Q: What surface does this minibinder cover on its target, a bacterial protein containing an RsbT co-antagonist RsbRD N-terminal domain?

Target sequence: MLLQEMLIENKGEILEVWVDRVLATYPEDGARIFKKEKNQFANPVGYAVKSSLWEVYALLFESETLEGLVPALNQLVKIRAVQEFIPSQAVSMAYKLKEVVKDFYHREKLADHEGWLTFEEKADILAYTLFDLYMASREQLHKTRLEEYRRGNPLLSEGGCCPSRLLPGNNAEKAKTLQNIL

Starting binder: SLLDEAEAIFEDATENADEDSLPEIRRKYREIFRLLRRARREGGDASPKYQSILLQAEALIIIALMDQ

The two are predicted to dock like this:
């Protein structure tokens, strides 16, 4: 069996594992809640992850073109940027896909080296696209914070531009920024 | 508690999502953020409930803005 055929035949199972691996980057109690199958308003985190990853998978492996990859990722990347993931965690979705597909490759005892090289090229394109989108989203958030500084309330001196995780200490400022966007 | 109130508003917003207008959804989420700010001042921001409500509210606001 070729890797391409395996990716099509096992799409649902691979995506379920991939979605779970991405949701596991959230705190444990949150990850359980975000797995629930609910609409976009009842579970916006879970819905955004599932819908984006399903669309991305189809573009990478079931389409002749990668047109639409940026729109498929843009919403999810903006969500994760507002949630203050570090850049490596934001792009880790591509590496989690490699891990999941590698596990299925071994389980199915595949020996399709050319298919694997093609798959890795696609996963690399995903990683670069995630990085570019994440940096653009963080730059926009940073510009908003600089505009607040120019109004006489300096935010950059606190060294908070690179939170290591979803730390509570930044939540009041995030809430104010989000309120201004609405 | 403040987090219980915020959770109740989030659940109300999700139950009425098909009927609520965008301004009504925004108003409910502004109230959620107000409650979360108060909960943080009272030391509740380490709570897993605080984190899950905040993460969902942040996600929904981005979704609502991009649907504009």
């Amino acid at each position: 069996m070729l890797l391409q055929e395996m990716l099509i035949e096992n799409k649902g199972e691979i995506l379920e594992v991939w979605v779970d691996r991405v949701l596991a980057t959230y705190p444990e109690d949150g990850a359980r809640i975000f797995k629930k199958e609910k609409n976009q308003f009842a579970n916006p985190v879970g819905y955004a992850v599932k819908s984006s990853l399903w669309e991305v998978y189809a573009l990478l492996f079931e389409s002749e073109t990668l047109e639409g990859l940026v729109p498929a990722l843009n919403q999810l990347v903006k969500i994760r940027a507002v949630q203050e993931f570090i850049p490596s965690q934001a792009v880790s979705m591509a590496y989690k896909l490699k891990e999941v597909v590698k596990d299925f490759y071994h389980r199915e005892k595949l020996a399709d080296h050319e298919g694997w090289l093609t798959f890795e090229e696609k996963a690399d394109i995903l990683a670069y696209t995630l990085f570019d989108l994440y940096m653009a989203s963080r730059e926009q958030l940073h510009k908003t914070r600089l505009e607040e500084y120019r109004r006489g309330n300096p935010l950059l001196s606190e060294g908070g531009c690179c939170p290591s995780r979803l730390l509570p200490g930044n939540n009041a400022e995030k809430a104010k920024t989000l309120q201004n966007i609405l | 508690s403040l987090l219980d109130e915020a959770e109740a508003i989030f659940e109300d917003a999700t139950e009425n999502a098909d009927e609520d207008s965008l301004p009504e959804i925004r108003r409910k989420y502004r109230e959620i953020f107000r409650l979360l700010r108060r909960a943080r001042r009272e030391g509740g921001d380490a709570s897993p409930k605080y984190q899950s409500i905040l993460l969902q509210a942040e996600a929904l606001i981005i979704i609502a803005l991009m649907d504009q």

A: It covers a largely nonpolar patch formed by the target's Y26 and F34, the stretch from F41 to V45, and the helix running from N74 to Q83. The binder's third helix lies across this patch, its first helix meets target F41 and A42, and its second faces the target's C-terminal region. All structures and outcomes here are model predictions, and experiments might show something different.

Q: What does S52V do, in the binder's third helix?

A: Predicted binding is much stronger. Serine only grazes the target's I33 and F34, whereas valine rests against I33, and the binder adjusts its position. A nonpolar side chain probably suits this greasy spot better than a hydroxyl. S52V enters the parent sequence, the best design so far, on which each new design is built and judged.

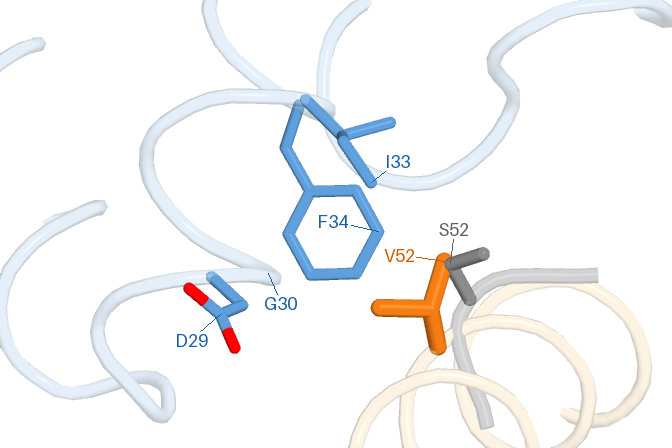
S52V near target I33 and F34, with the old side chain gray, the new one orange and target residues blue. The close-ups each come from a single predicted structure, whose polar contacts are dashed; some don't hold up in repeat predictions, and the text doesn't count them.

Q: What about R40Y, in the second helix?

A: It is expected to hurt. Arginine has no stable partner in this parent, and tyrosine finds target C161. However, the binder moves, and its A59 leaves target P44 and V45 while its E58 leaves Q83. Those central losses may outweigh the gains elsewhere. The mutation is dropped.

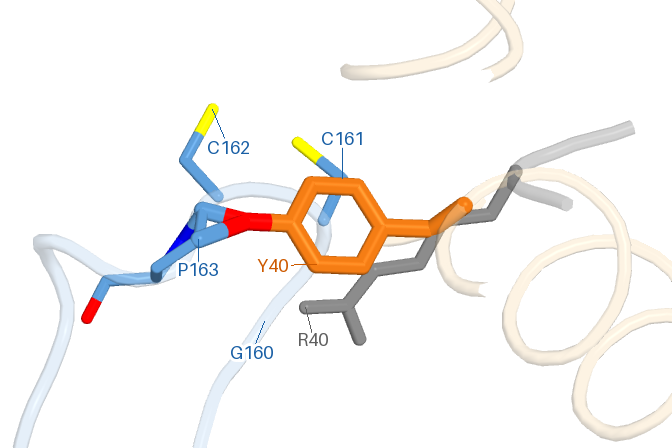
R40Y beside target G160, C161, C162 and P163.

Q: And L60R, in the third helix?

A: This is predicted to be advantageous. Both side chains lie against target F41 and P44, with arginine's long stem apparently standing in for leucine. The gains appear elsewhere: binder T14 hydrogen-bonds to the target's F41 backbone, binder R26 meets target L155, and binder R30 bonds to N153. The local contacts don't explain why. L60R is carried forward.

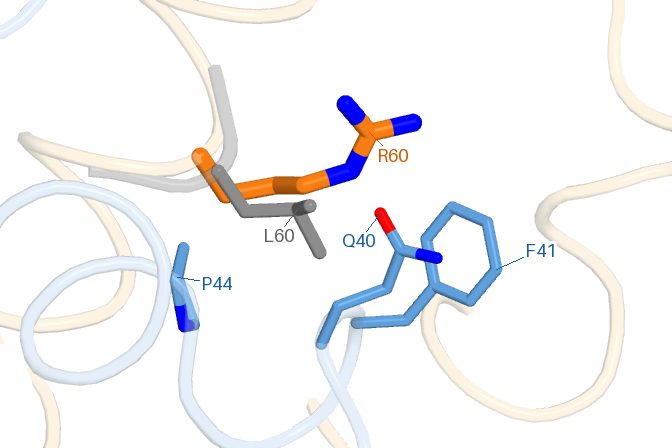
L60R with target Q40, F41 and P44.

Q: How does a design combining L55S, Q56F and I63V fare?

A: It is computed to be highly unfavorable, and no reliable bound arrangement emerges. In the parent, binder L55 nestles among target Y26, F34 and Q83, Q56 hydrogen-bonds to A42, N43 and V45, and I63 touches P44, Q75 and I79. All three sit on the main binding helix, and the blame can't be divided. The parent stays.

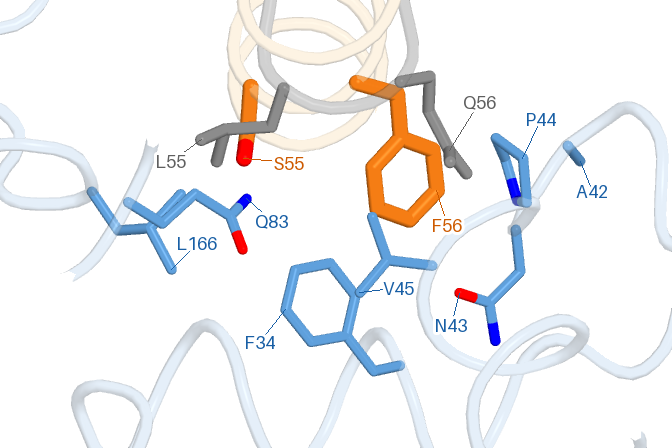
Q56F and L55S with target F34, A42 to V45, Q83 and L166.

Q: What happens with Q56N?

A: Predicted binding is much weaker. Asparagine keeps the hydrogen bonds to the target's A42 and V45 backbone but loses the one to N43. Binder A59 and I63 also lose touch with target V45 and P44, respectively. Being one carbon shorter, the amide probably can't reach all of glutamine's partners at once. Glutamine remains.

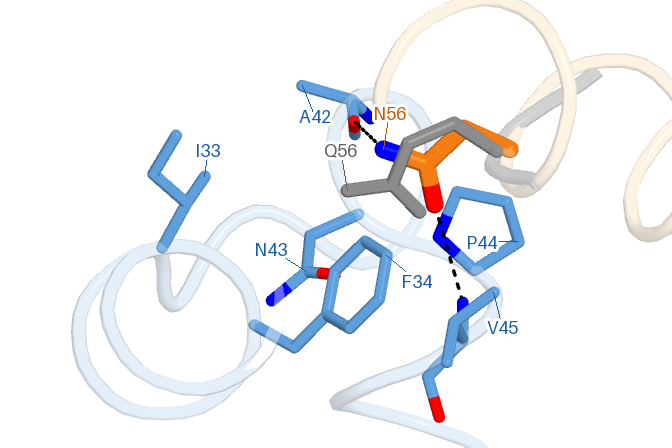
Q56N among target I33, F34 and A42 to V45.

Q: Suppose Q56N comes with F10L and I61K?

A: That combination is predicted to be very damaging. In the binder's first helix, leucine only brushes target A42, where F10 sat firmly, and lysine scarcely reaches I61's partner, target L155. The binder shifts, and N56 now bonds to target N43 but gives up F34 and the A42 backbone. Since Q56N is unfavorable alone, the other two mutations can't be judged. None is kept.

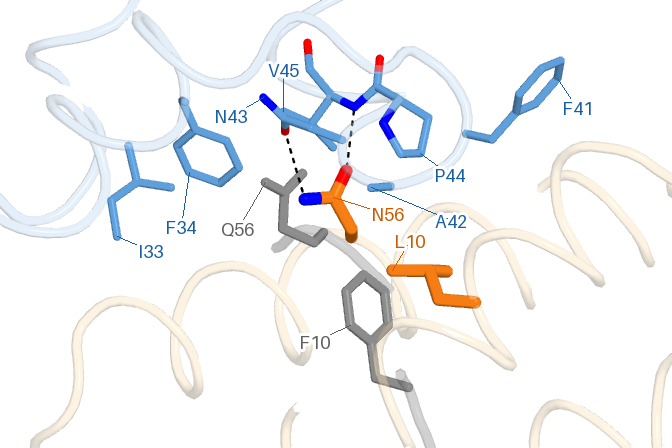
Q56N and F10L near target I33, F34 and F41 to V45.

Q: What is the effect of A59L, in the middle of the binding face?

A: It is expected to hurt badly. Alanine fits against target P44, V45 and I79, while leucine trades V45 for V82. The binder is displaced, and its F10 and T14 come away from target A42. The space seems too tight for leucine, so alanine is retained.

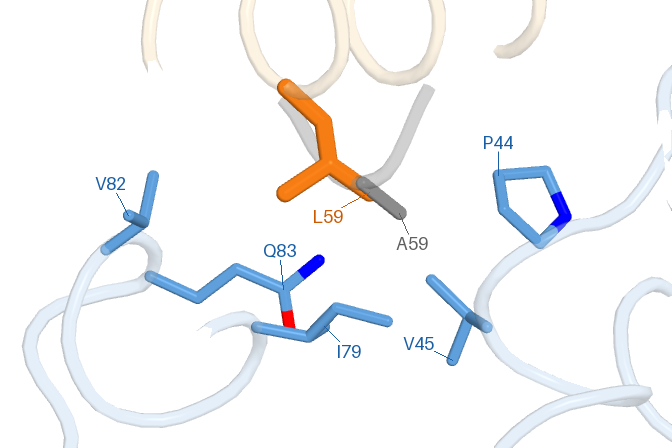
A59L with target P44, V45, I79, V82 and Q83.

Q: And P48L, near the start of the third helix?

A: The mutation is computed to be strongly unfavorable. Either residue touches target D29, so that contact offers no explanation. Farther away, binder T14, R26 and R30 lose the interactions that arrived with L60R. Proline's rigid ring may help set the start of this helix, and it stays.

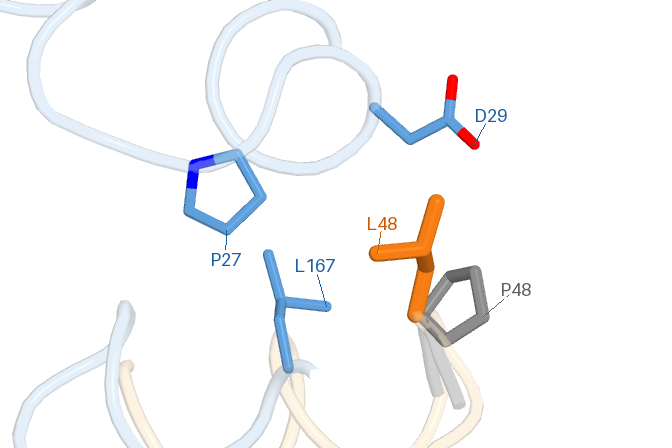
P48L near target P27, D29 and L167.

Q: What does reversing the charge with R60E do?

A: Predicted binding becomes far weaker. Glutamate keeps target P44 but loses F41, as does binder T14 when the binder repositions. Leucine and arginine both reach that aromatic ring, which suggests that a short stem ending in a negative charge is a poor partner for it. The parent keeps arginine.

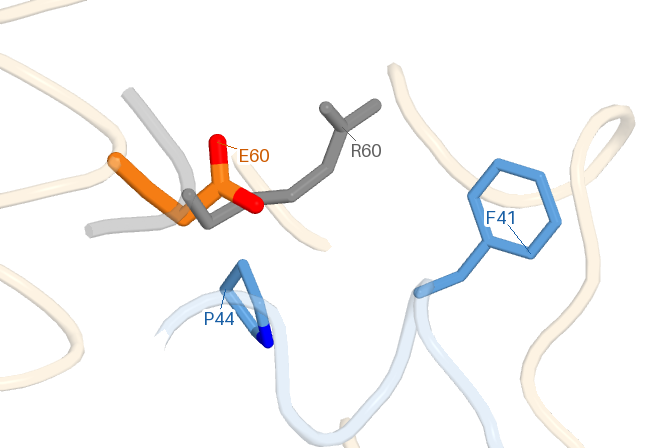
R60E beside target F41 and P44.

Q: How about Q56M, A59I and I63V together?

A: They are predicted to be severely damaging, leaving no trustworthy placement of the binder. Methionine lacks the amide that bonds to target A42, N43 and V45, isoleucine adds bulk in alanine's niche, and valine has less reach toward Q75 and I79. Any of these could contribute, and all are discarded.

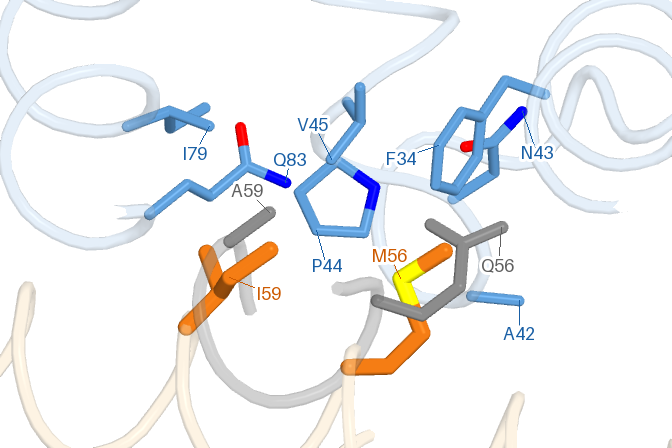
Q56M and A59I with target F34, A42 to V45, I79 and Q83.

Q: What about a polar residue at binder position 59, with A59Q?

A: This is expected to hurt a great deal. Glutamine hydrogen-bonds to target Q83 but abandons alanine's contacts with P44, V45 and I79. The binder moves, loosening its first helix from target F41 and A42. As with leucine, size is the likely problem, and the parent is unchanged.

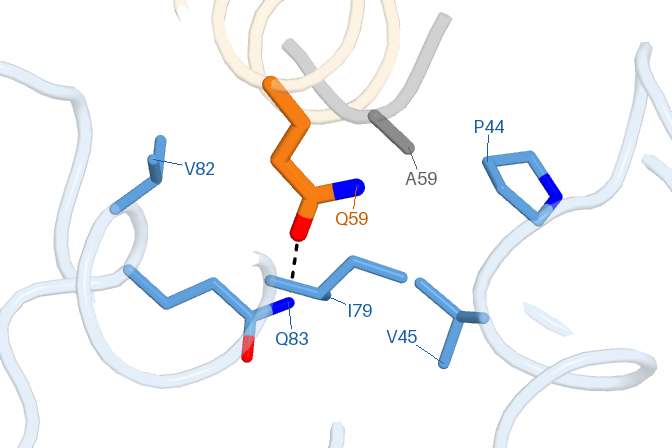
A59Q among target P44, V45, I79, V82 and Q83.

Q: What comes of combining R40Y, E58Q and I62T?

A: This design is computed to be favorable. Binder Q58 keeps glutamate's contacts with target V82 and Q83 and adds a hydrogen bond to the G159 backbone, which an amide can donate and a carboxylate cannot. T62 still touches target K78 and I79 but releases V82. Y40 has no lasting partner, where arginine just skimmed target G160, and binder Y50 gains target L166.

The new hydrogen bond is a plausible cause, but no design isolates it, and R40Y alone was unfavorable in an earlier parent. All three mutations join the parent sequence.

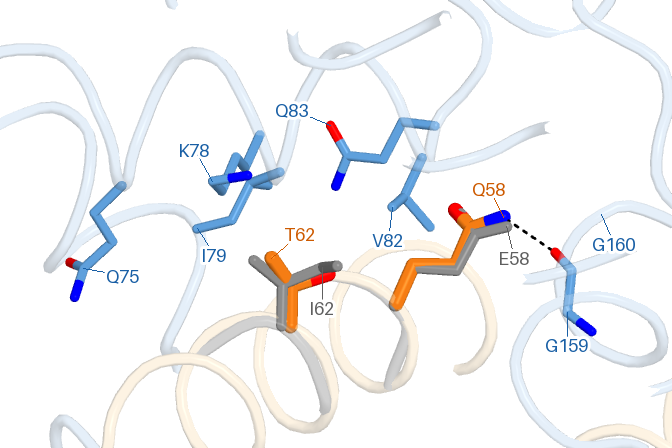
E58Q and I62T with target K78, I79, V82, Q83 and G159.

Q: And D18E, Y29W and A59L in one design?

A: Predicted binding is much weaker. Binder position 18 hardly touches target F41 either way, and W29 loses tyrosine's faint contact with target L155. L59 again swaps target V45 for V82, and the first helix again leaves A42. The resemblance to A59L alone points to crowding, though the other mutations may contribute. The set is dropped.

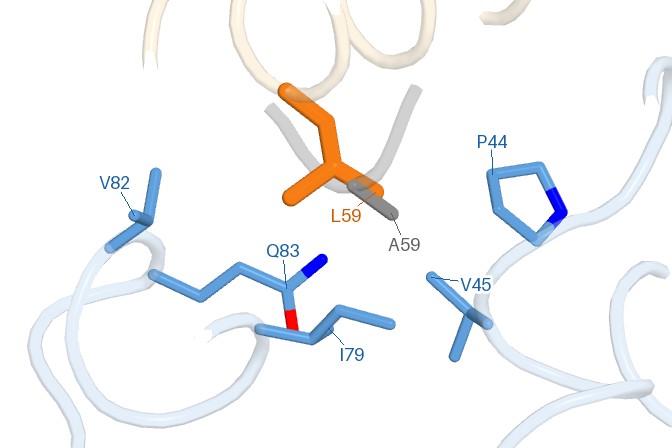
A59L against target P44, V45, I79, V82 and Q83.

Q: What does Y29R do, in the binder's second helix?

A: It is predicted to be highly damaging. Arginine makes fuller contact with target L155 than tyrosine does, but the binder resettles. Its R26 loses L155, and its R30 loses both contact and a backbone hydrogen bond with target P154. Another positive charge between those arginines may disturb them. Tyrosine stays.

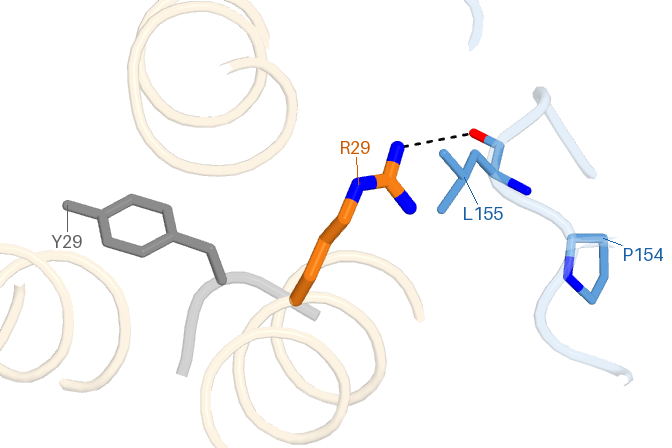
Y29R beside target P154 and L155.

Q: How does L55V fare?

A: The computed effect is very unfavorable. Leucine reaches target Y26, P27, F34 and Q83, with a hydrogen bond from its backbone to Q83. Valine loses all of these and touches only target L167. It is probably too short to fill this partly aromatic pocket, so leucine is kept.

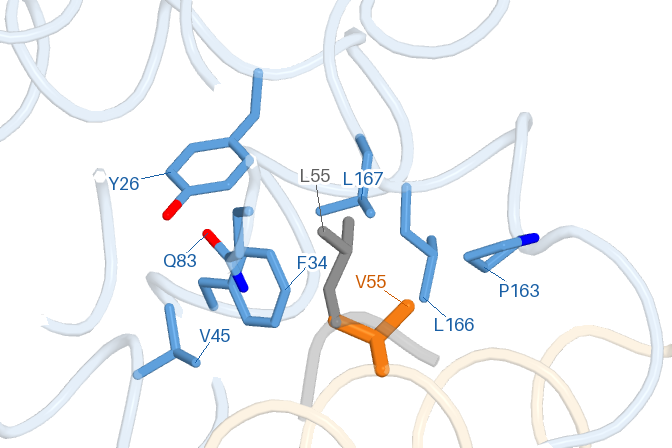
L55V with target Y26, F34, Q83 and L167.

Q: And its neighbor, with L54K?

A: That is expected to hurt. Leucine has only a glancing contact with target G159, while lysine lies against C162 and hydrogen-bonds to its backbone. Binder Q58 gains a bond to the target's V82 backbone, but binder Y50 loses target L166. These contacts don't clearly account for the result. The parent is retained.

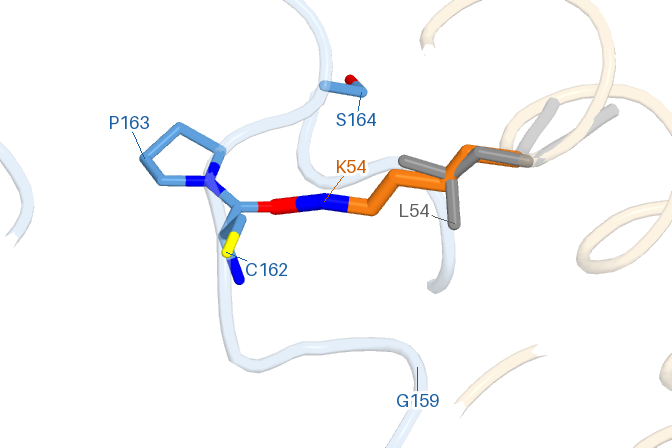
L54K near target G159, C162, P163 and S164.

Q: What happens with Q56F by itself?

A: Predicted binding is far weaker. The ring touches target F34 and A42 through V45, but it can make none of glutamine's hydrogen bonds. The binder shifts, and its F10, T14 and A17 lose contacts with target F41 and A42. Nonpolar bulk appears to be no substitute for the amide, so Q56 stays.

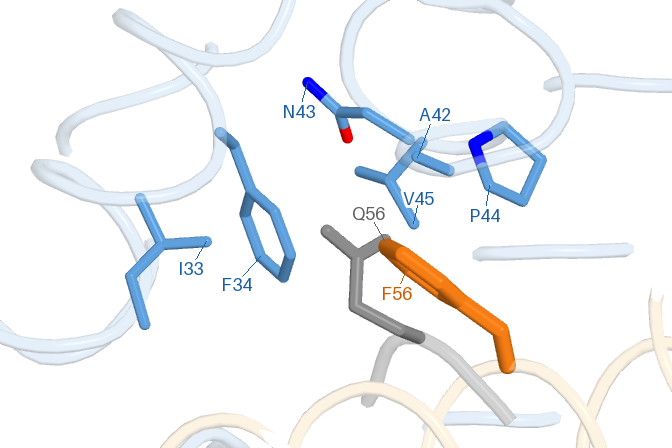
Q56F among target I33, F34 and A42 to V45.

Q: Which design is best overall?

A: The one carrying S52V, L60R, R40Y, E58Q and I62T. Its predicted binding is much stronger than the starting binder's, and its interface is modelled with confidence.

Its sequence is SLLDEAEAIFEDATENADEDSLPEIRRKYREIFRLLRRAYREGGDASPKYQVILLQAQARITIALMDQ

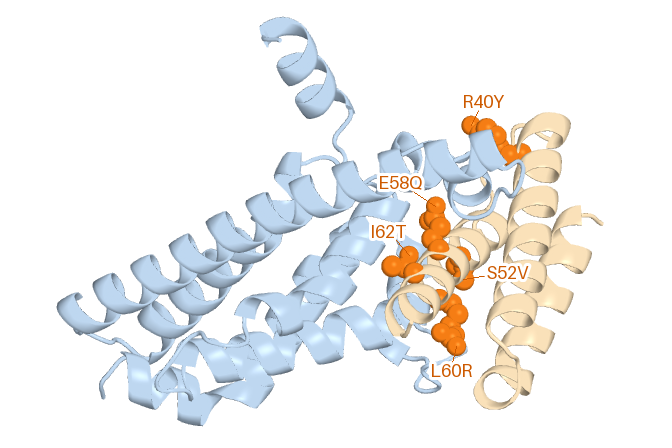
The final complex, with the target pale blue, the binder pale orange and side chains that differ from the start as orange spheres.

Q: What does this target want from a binder?

A: The predictions favor a closely fitted third helix. That means a nonpolar valine at 52 against target I33, leucine at 55 reaching Y26 and F34, glutamine at 56 bonding to A42, N43 and V45, and a small alanine at 59 against P44, V45 and I79. Arginine is preferred at 60, beside target F41, and proline at 48. Q58 and T62 are supported only as a package with Y40.

On the flanks, the favored design holds target F41 and A42 with its F10, T14 and A17, and the target's N153 to G159 stretch with its second helix, where tyrosine is preferred to arginine at 29.

The predictions argue against shortening binder residues 55 or 56, removing the amide at 56, enlarging 59, or placing glutamate at 60 or lysine at 54. A new contact at one position often fails to improve predicted binding when established contacts are lost elsewhere.